Student: The target is a CopG family transcriptional regulator from Desulfovibrio: MDKRMGVVSVIVGNRQQDAGMVNDIISRHGELVLARMGVPCRDRGVSVIALIIEATTNEVGSLTGQLGSLPSVRVKSSLV
The starting nanobody, numbered sequentially, is: QVQLQESGGGLVQAGGSLRLSCAASGRTSSIVVFAWFRQTPGKEREFVAAIILEIEISLYADSVKGRLTISRGNAKNTVSLQMNVLKPDDTAVYYCAAALRRPGANRDYWGQGTQVTVSS

In silico complex, binder last:
Amino acid sequence: MDKRMGVVSVIVGNRQQDAGMVNDIISRHGELVLARMGVPCRDRGVSVIALIIEATTNEVGSLTGQLGSLPSVRVKSSLV
Amino acid sequence: QVQLQESGGGLVQAGGSLRLSCAASGRTSSIVVFAWFRQTPGKEREFVAAIILEIEISLYADSVKGRLTISRGNAKNTVSLQMNVLKPDDTAVYYCAAALRRPGANRDYWGQGTQVTVSS
Repeated sequence: MDKRMGVVSVIVGNRQQDAGMVNDIISRHGELVLARMGVPCRDRGVSVIALIIEATTNEVGSLTGQLGSLPSVRVKSSLV
Repeated sequence: QVQLQESGGGLVQAGGSLRLSCAASGRTSSIVVFAWFRQTPGKEREFVAAIILEIEISLYADSVKGRLTISRGNAKNTVSLQMNVLKPDDTAVYYCAAALRRPGANRDYWGQGTQVTVSS
């Protein structure tokens, strides 16, 4: 059991294009997510989501890899 | 509901230190995470630090590790961000955020922000 605590920052550059899939990917990994903080985007372009997670390295890789595959999405992670 | 109030911002010379504080009021018993974000004009808000209250585990963005420290404040329902060895790049509005327990838990709360300005 190699679960670690961490944060995944998700930067969505084109919300209109990618937000639906971003939310879907996060939902499919919902068991990993202890807390989600999303900044409501006041313009139409960019939103930032912080996910507080408890996950193995492989689970983090799955989440970040799927999110990062989206055209306007950048992902940063940090594990404790 | 939950209200968050930041304090402690200001002007400081490069290499200096500041301590930010965030106080939560209202229905605070369901808060499980406090976090700090920052934003410079024209850029998206970026994650800085978080603390998971029950276990007091702290998480940091790579850009601030070793310089910034999040901790619980002395007063109940407060969190602090100790900021050391400040650089001009740390100039931003710093926002406190709080996340509630998971069931019904996609609610998050934000303060109005406090300005930190680091001069060279």

Tutor: Every structure and outcome here is a computed prediction, not a laboratory measurement.

Student: The first mutant combines p.Val33Phe and p.Ala99Met. What happens?

Tutor: The binder's Val33, in CDR1, rests on target Ala35 and Ile52, and its Ala99, in CDR3, on target Met37. Predicted binding is reduced. No reliable pose emerges, perhaps because the larger side chains crowd the target's strands.

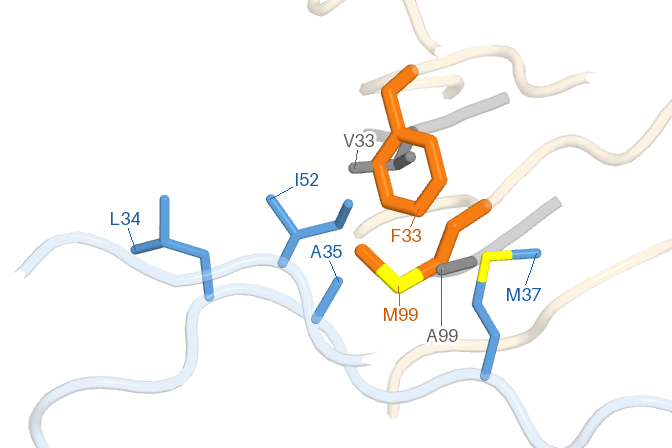
Close-up of p.Val33Phe and p.Ala99Met near target Ala35, Met37 and Ile52, with old side chains gray, new ones orange and target residues blue. Only one of the repeated predictions is pictured each time, with dashes for its possible hydrogen bonds; the description keeps to bonds found in a majority of the models.

Student: What about p.Leu59His with p.Asn106Arg?

Tutor: Leu59, in CDR2, lies against target Met5, Gly6, Ile52 and Val80, while Asn106, in CDR3, grazes target Arg36. Predicted affinity falls, and the placement becomes uncertain. Histidine may be too polar for that patch, or the two arginines may repel.

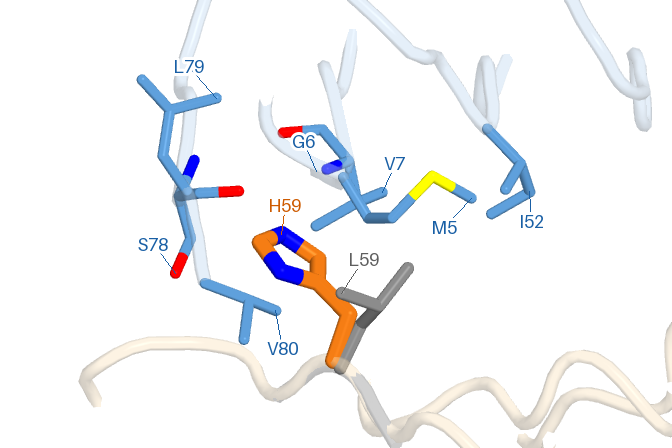
p.Leu59His overlaid on the earlier pose, with target Met5, Gly6, Ile52 and Val80.

Student: And p.Val33Tyr, p.Leu59Trp and p.Asp108Leu?

Tutor: Besides the hydrophobic contacts at 33 and 59, this alters CDR3's Asp108, which touches target Met37 and hydrogen-bonds to the target's Gly38 backbone. It is a predicted loss, with no settled pose. Added bulk or removal of that bonding group could be responsible.

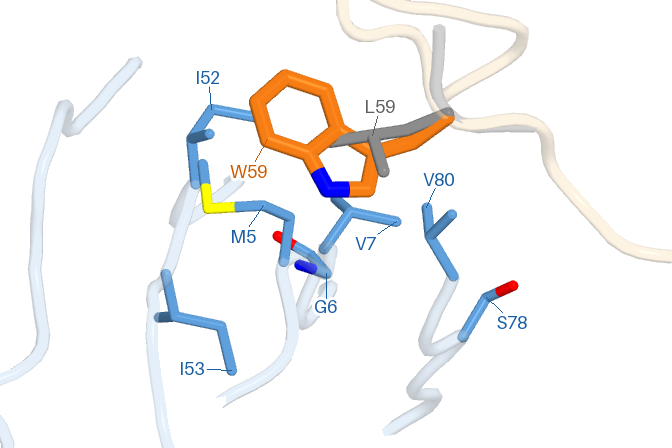
p.Leu59Trp overlaid on the earlier pose, with target Met5, Val7 and Ile52.

Student: How do p.Ser58His, p.Leu59Phe and p.Asp108Arg fare?

Tutor: Ser58 only brushes target Val80, beside Leu59's patch, and Asp108 holds the Gly38 bond. By the model, this mutant is less likely to bind. It has no dependable pose, and the three enlargements cannot be judged separately.

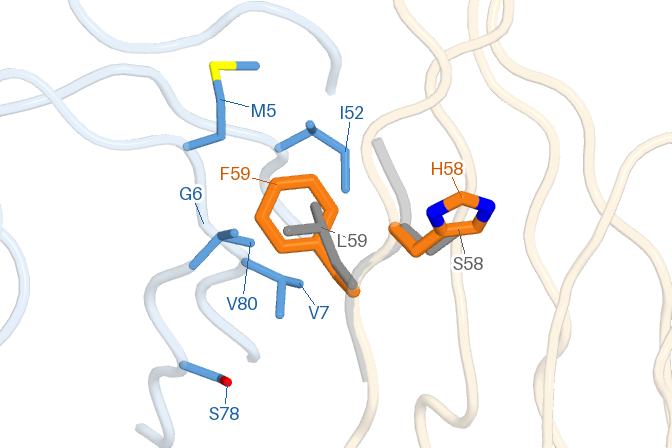
p.Leu59Phe and p.Ser58His overlaid on the earlier pose, with target Met5, Ile52 and Val80.

Student: What does p.Asp108Met do alone?

Tutor: It replaces the aspartate contacting target Met37 and Gly38. The modelled interface deteriorates, leaving no convincing pose. A long, nonpolar side chain seems ill suited beside this stretch of target backbone.

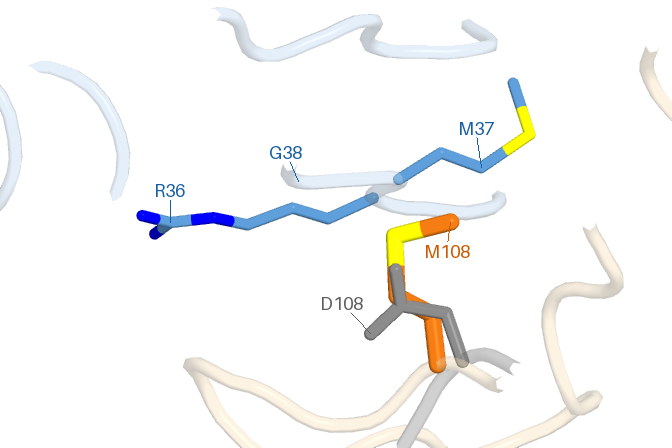
p.Asp108Met with target Arg36, Met37 and Gly38.

Student: And p.Glu54Arg?

Tutor: The binder's Glu54, in CDR2, has no stable contact with the target. Predicted affinity rises sharply, and this becomes the running best. Arginine has no stable partner either, so contacts don't explain the gain. Reversing the charge might suit the target's own acidic Glu54.

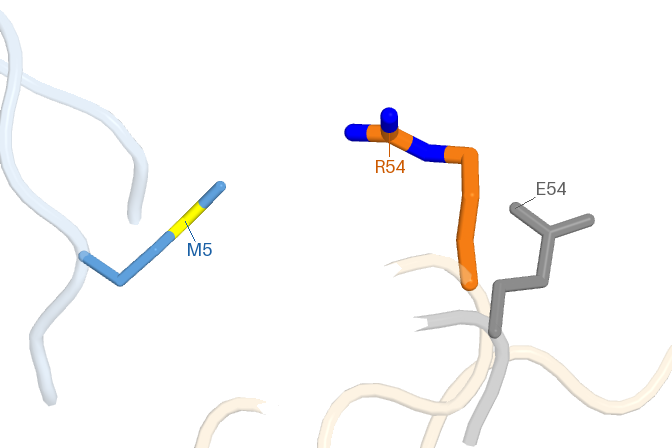
p.Glu54Arg with target Met5.

Student: With Arg54 in place, what do p.Val32Ile and p.Asp108Ser do?

Tutor: Val32, in CDR1, makes no lasting contact, and Asp108 still meets target Met37 and Gly38. Predicted binding is improved, so both mutations join the running best. Ile32 just reaches target Leu34 and Ala35, while Ser108 keeps Met37 but gives up the hydrogen bond. The extra reach or the smaller, uncharged serine might help.

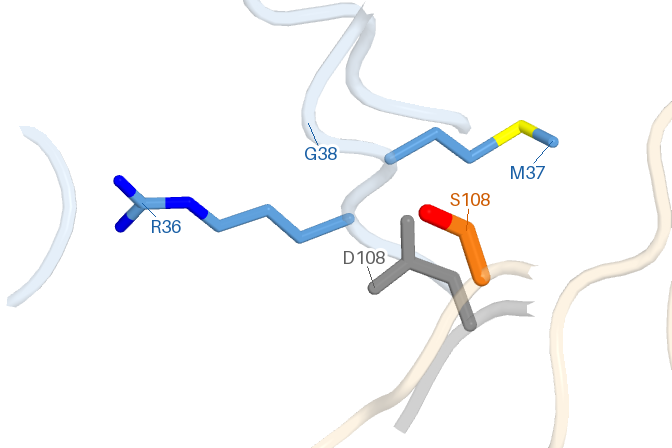
p.Asp108Ser with target Arg36, Met37 and Gly38.

Student: What follows from p.Ile32Ala and p.Ser108Val?

Tutor: Ile32 skims target Leu34 and Ala35, and Ser108 sits on target Met37. The result is a large predicted loss. Val108 keeps Met37, but Ala32 loses touch, and the binder's framework Trp110 loses a hydrogen bond to the target's Gly38 backbone. Either mutation could have shifted that edge of the interface.

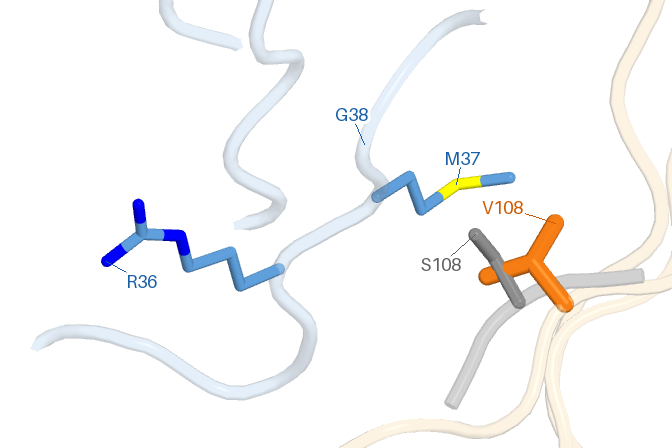
p.Ser108Val with target Arg36, Met37 and Gly38.

Student: How about p.Ile52Met?

Tutor: The binder's Ile52, in CDR2, nestles against target Met5 and Ile52. Predicted affinity falls. Methionine keeps both contacts and adds target Leu34, so contacts alone don't account for this. A stiffer, branched side chain may fit better.

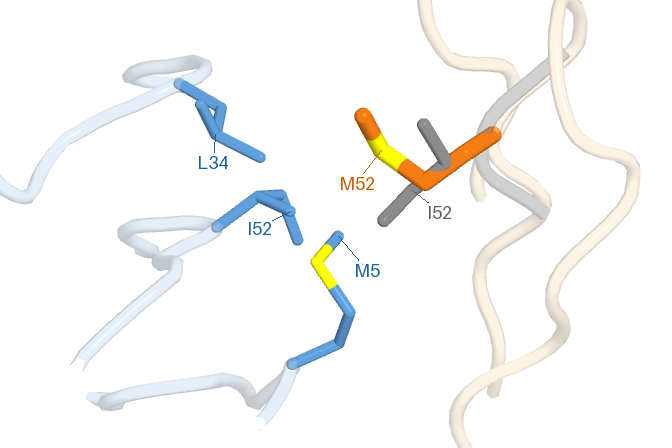
p.Ile52Met with target Met5, Leu34 and Ile52.

Student: And p.Leu59Phe with p.Asn106Tyr?

Tutor: Leu59 covers target Met5, Gly6, Ile52 and Val80; Asn106 lightly touches target Leu34, Ala35 and Arg36. The modelled interface deteriorates. Phe59 trades target Ile52 for Val7, and Tyr106 lies on target Val33, Ala35 and Arg36. The binder's Ile52 and Ile57 both lose target Met5, suggesting that the added rings displace CDR2.

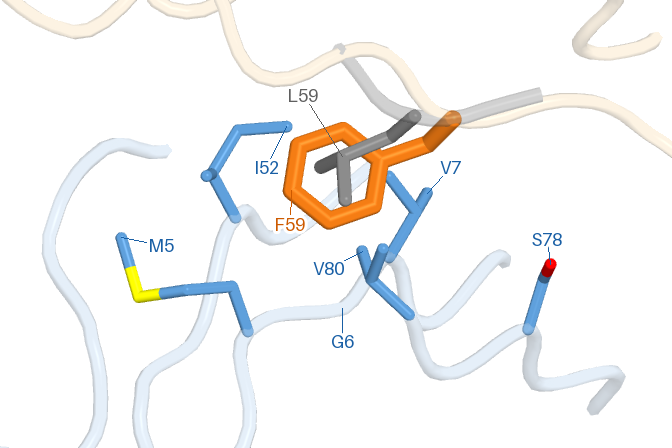
p.Leu59Phe with target Met5, Val7, Ile52 and Val80.

Student: What of p.Ile32Ala with p.Ser58Pro?

Tutor: Both original contacts are light: Ile32 with target Leu34 and Ala35, Ser58 with target Val80. Predicted binding is reduced. Pro58 still brushes Val80, but Ala32 is out of reach, and Trp110's bond to target Gly38 disappears. Both Ala32 mutants lose it, hinting that Ile32 helps seat the binder.

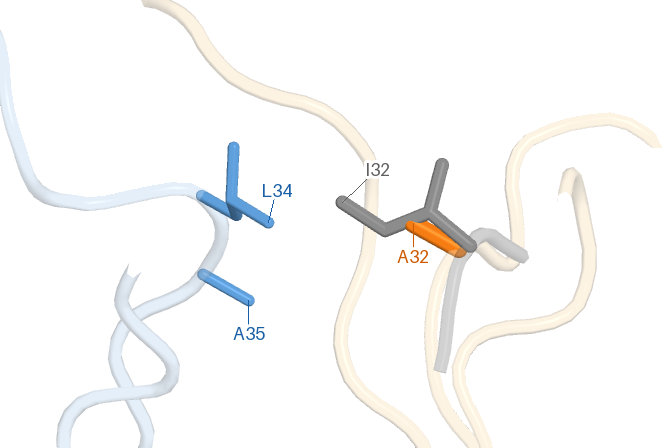
p.Ile32Ala with target Leu34 and Ala35.

Student: What happens with p.Ala35Leu and p.Ala98Asn?

Tutor: The binder's Ala35, in CDR1, presses on target Met37, which CDR3's Ala98 scarcely reaches. This mutant is much less likely to bind, by the model. Both contacts persist, and binder Ile57, Leu59 and Trp110 gain target Val80, Leu79 and Met37, respectively. However, binder Ile52 and Leu59 lose target Ile52. Extra bulk around Met37 probably shifts the whole face.

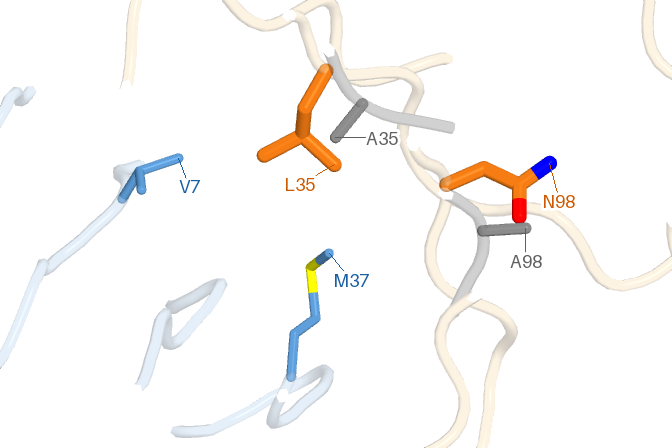
p.Ala35Leu and p.Ala98Asn with target Val7 and Met37.

Student: And p.Ser108Leu by itself?

Tutor: It replaces the serine against target Met37. Predicted affinity falls steeply, and no trustworthy pose remains. As with methionine, a large hydrophobic group seems unwelcome here, despite its hydrophobic neighbor.

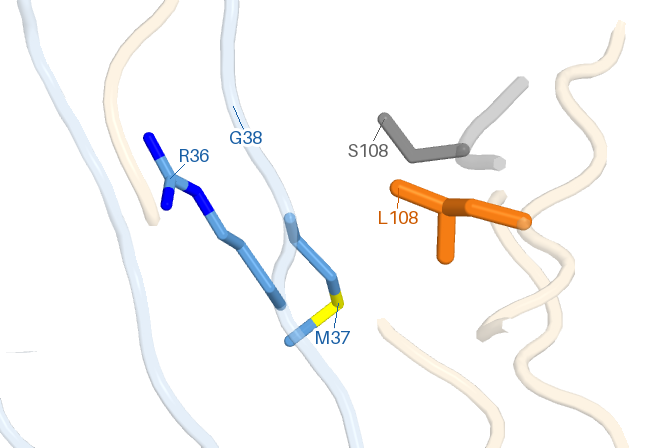
p.Ser108Leu with target Arg36, Met37 and Gly38.

Student: How do p.Ile57Ala and p.Ser108Thr do?

Tutor: Ile57, in CDR2, leans on target Met5, and Ser108 on target Met37. This is a predicted loss. Thr108 keeps Met37 and hydrogen-bonds to the target's Arg36 backbone, binder Arg54 forms a salt bridge with target Glu54, and Leu59 gains target Val7. But Ala57 no longer reaches Met5, which may outweigh those additions.

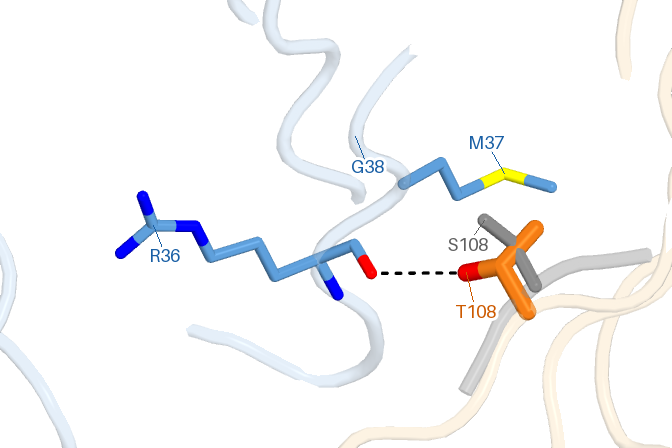
p.Ser108Thr with target Arg36, Met37 and Gly38.

Student: What about p.Ile57Leu, p.Ala99Phe and p.Ser108Ala?

Tutor: Ile57 contacts target Met5, while Ala99 and Ser108 share target Met37. The modelled interface deteriorates greatly, with no credible pose. Crowding by Phe99 is plausible, given the earlier Met99 mutant, but neither mutation appears alone.

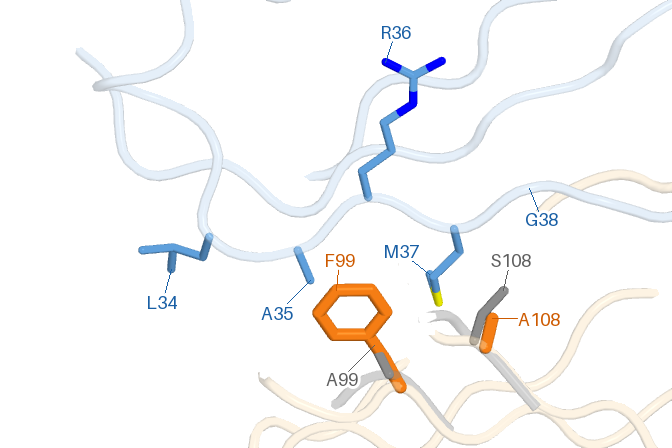
p.Ala99Phe and p.Ser108Ala with target Ala35, Arg36, Met37 and Gly38.

Student: And p.Ile55Asn, p.Ile57Thr and p.Leu100Thr?

Tutor: Both CDR2 isoleucines touch target Met5; Leu100, in CDR3, has no regular partner. Predicted binding is greatly improved, and all three enter the running best. Asn55 and Thr57 retain Met5, Thr100 stays unengaged, and binder Arg54 gains the salt bridge to target Glu54. Shedding exposed hydrophobic surface while keeping Met5 may help, though no single mutation can take the credit.

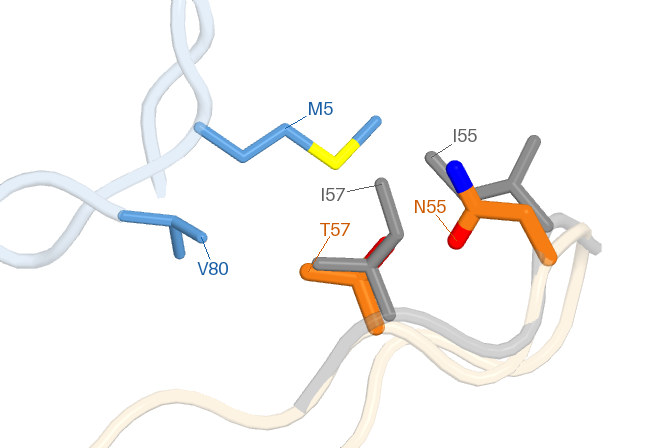
p.Ile57Thr and p.Ile55Asn with target Met5 and Val80.

Student: What does p.Ile52Val do?

Tutor: The binder's Ile52 still touches target Met5 and Ile52. Predicted binding is essentially unchanged, so the running best keeps isoleucine. Valine holds only Met5; its similar branching may be enough.

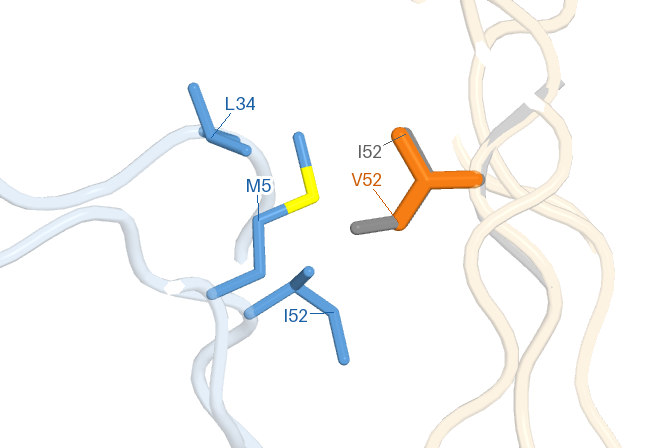
p.Ile52Val with target Met5, Leu34 and Ile52.

Student: Which design is best overall?

Tutor: The one carrying p.Val32Ile, p.Glu54Arg, p.Ile55Asn, p.Ile57Thr, p.Leu100Thr and p.Asp108Ser, a large predicted gain over the start with a confidently modelled interface: QVQLQESGGGLVQAGGSLRLSCAASGRTSSIIVFAWFRQTPGKEREFVAAIILRNETSLYADSVKGRLTISRGNAKNTVSLQMNVLKPDDTAVYYCAAATRRPGANRSYWGQGTQVTVSS

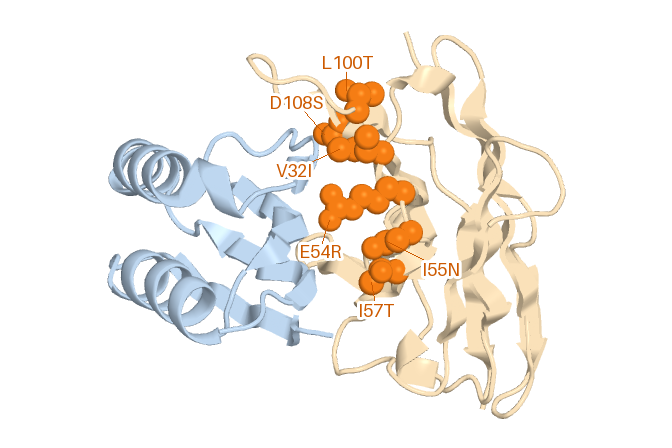
The final complex, with the target pale blue, the binder pale orange and side chains differing from the start as orange spheres.

Student: So what does this target want from a binder?

Tutor: The predictions favor a close fit to its hydrophobic strands. Around target Met37, that means compact binder residues: Val33, Ala35, Ala99 and Ser108. Around target Met5 and Ile52, it means Leu59 and a branched isoleucine or valine at 52, with polar Asn55 and Thr57 still reaching Met5.

At the edges, they favor Arg54 opposite target Glu54 and, more tentatively, Ile32 and Thr100. The unvaried framework also contributes: Phe37, Glu44, Arg45 and Phe47 cover target Ala50, Val48, Val39 and Val7, while Lys65 and Trp110 hydrogen-bond to target Ser78 and Gly38.

The clearest things to avoid are methionine or leucine at binder position 108 and methionine at 52. Mutants with larger residues at 33, 35, 59 or 99, or alanine at 32 or 57, also show predicted losses, though always alongside other mutations.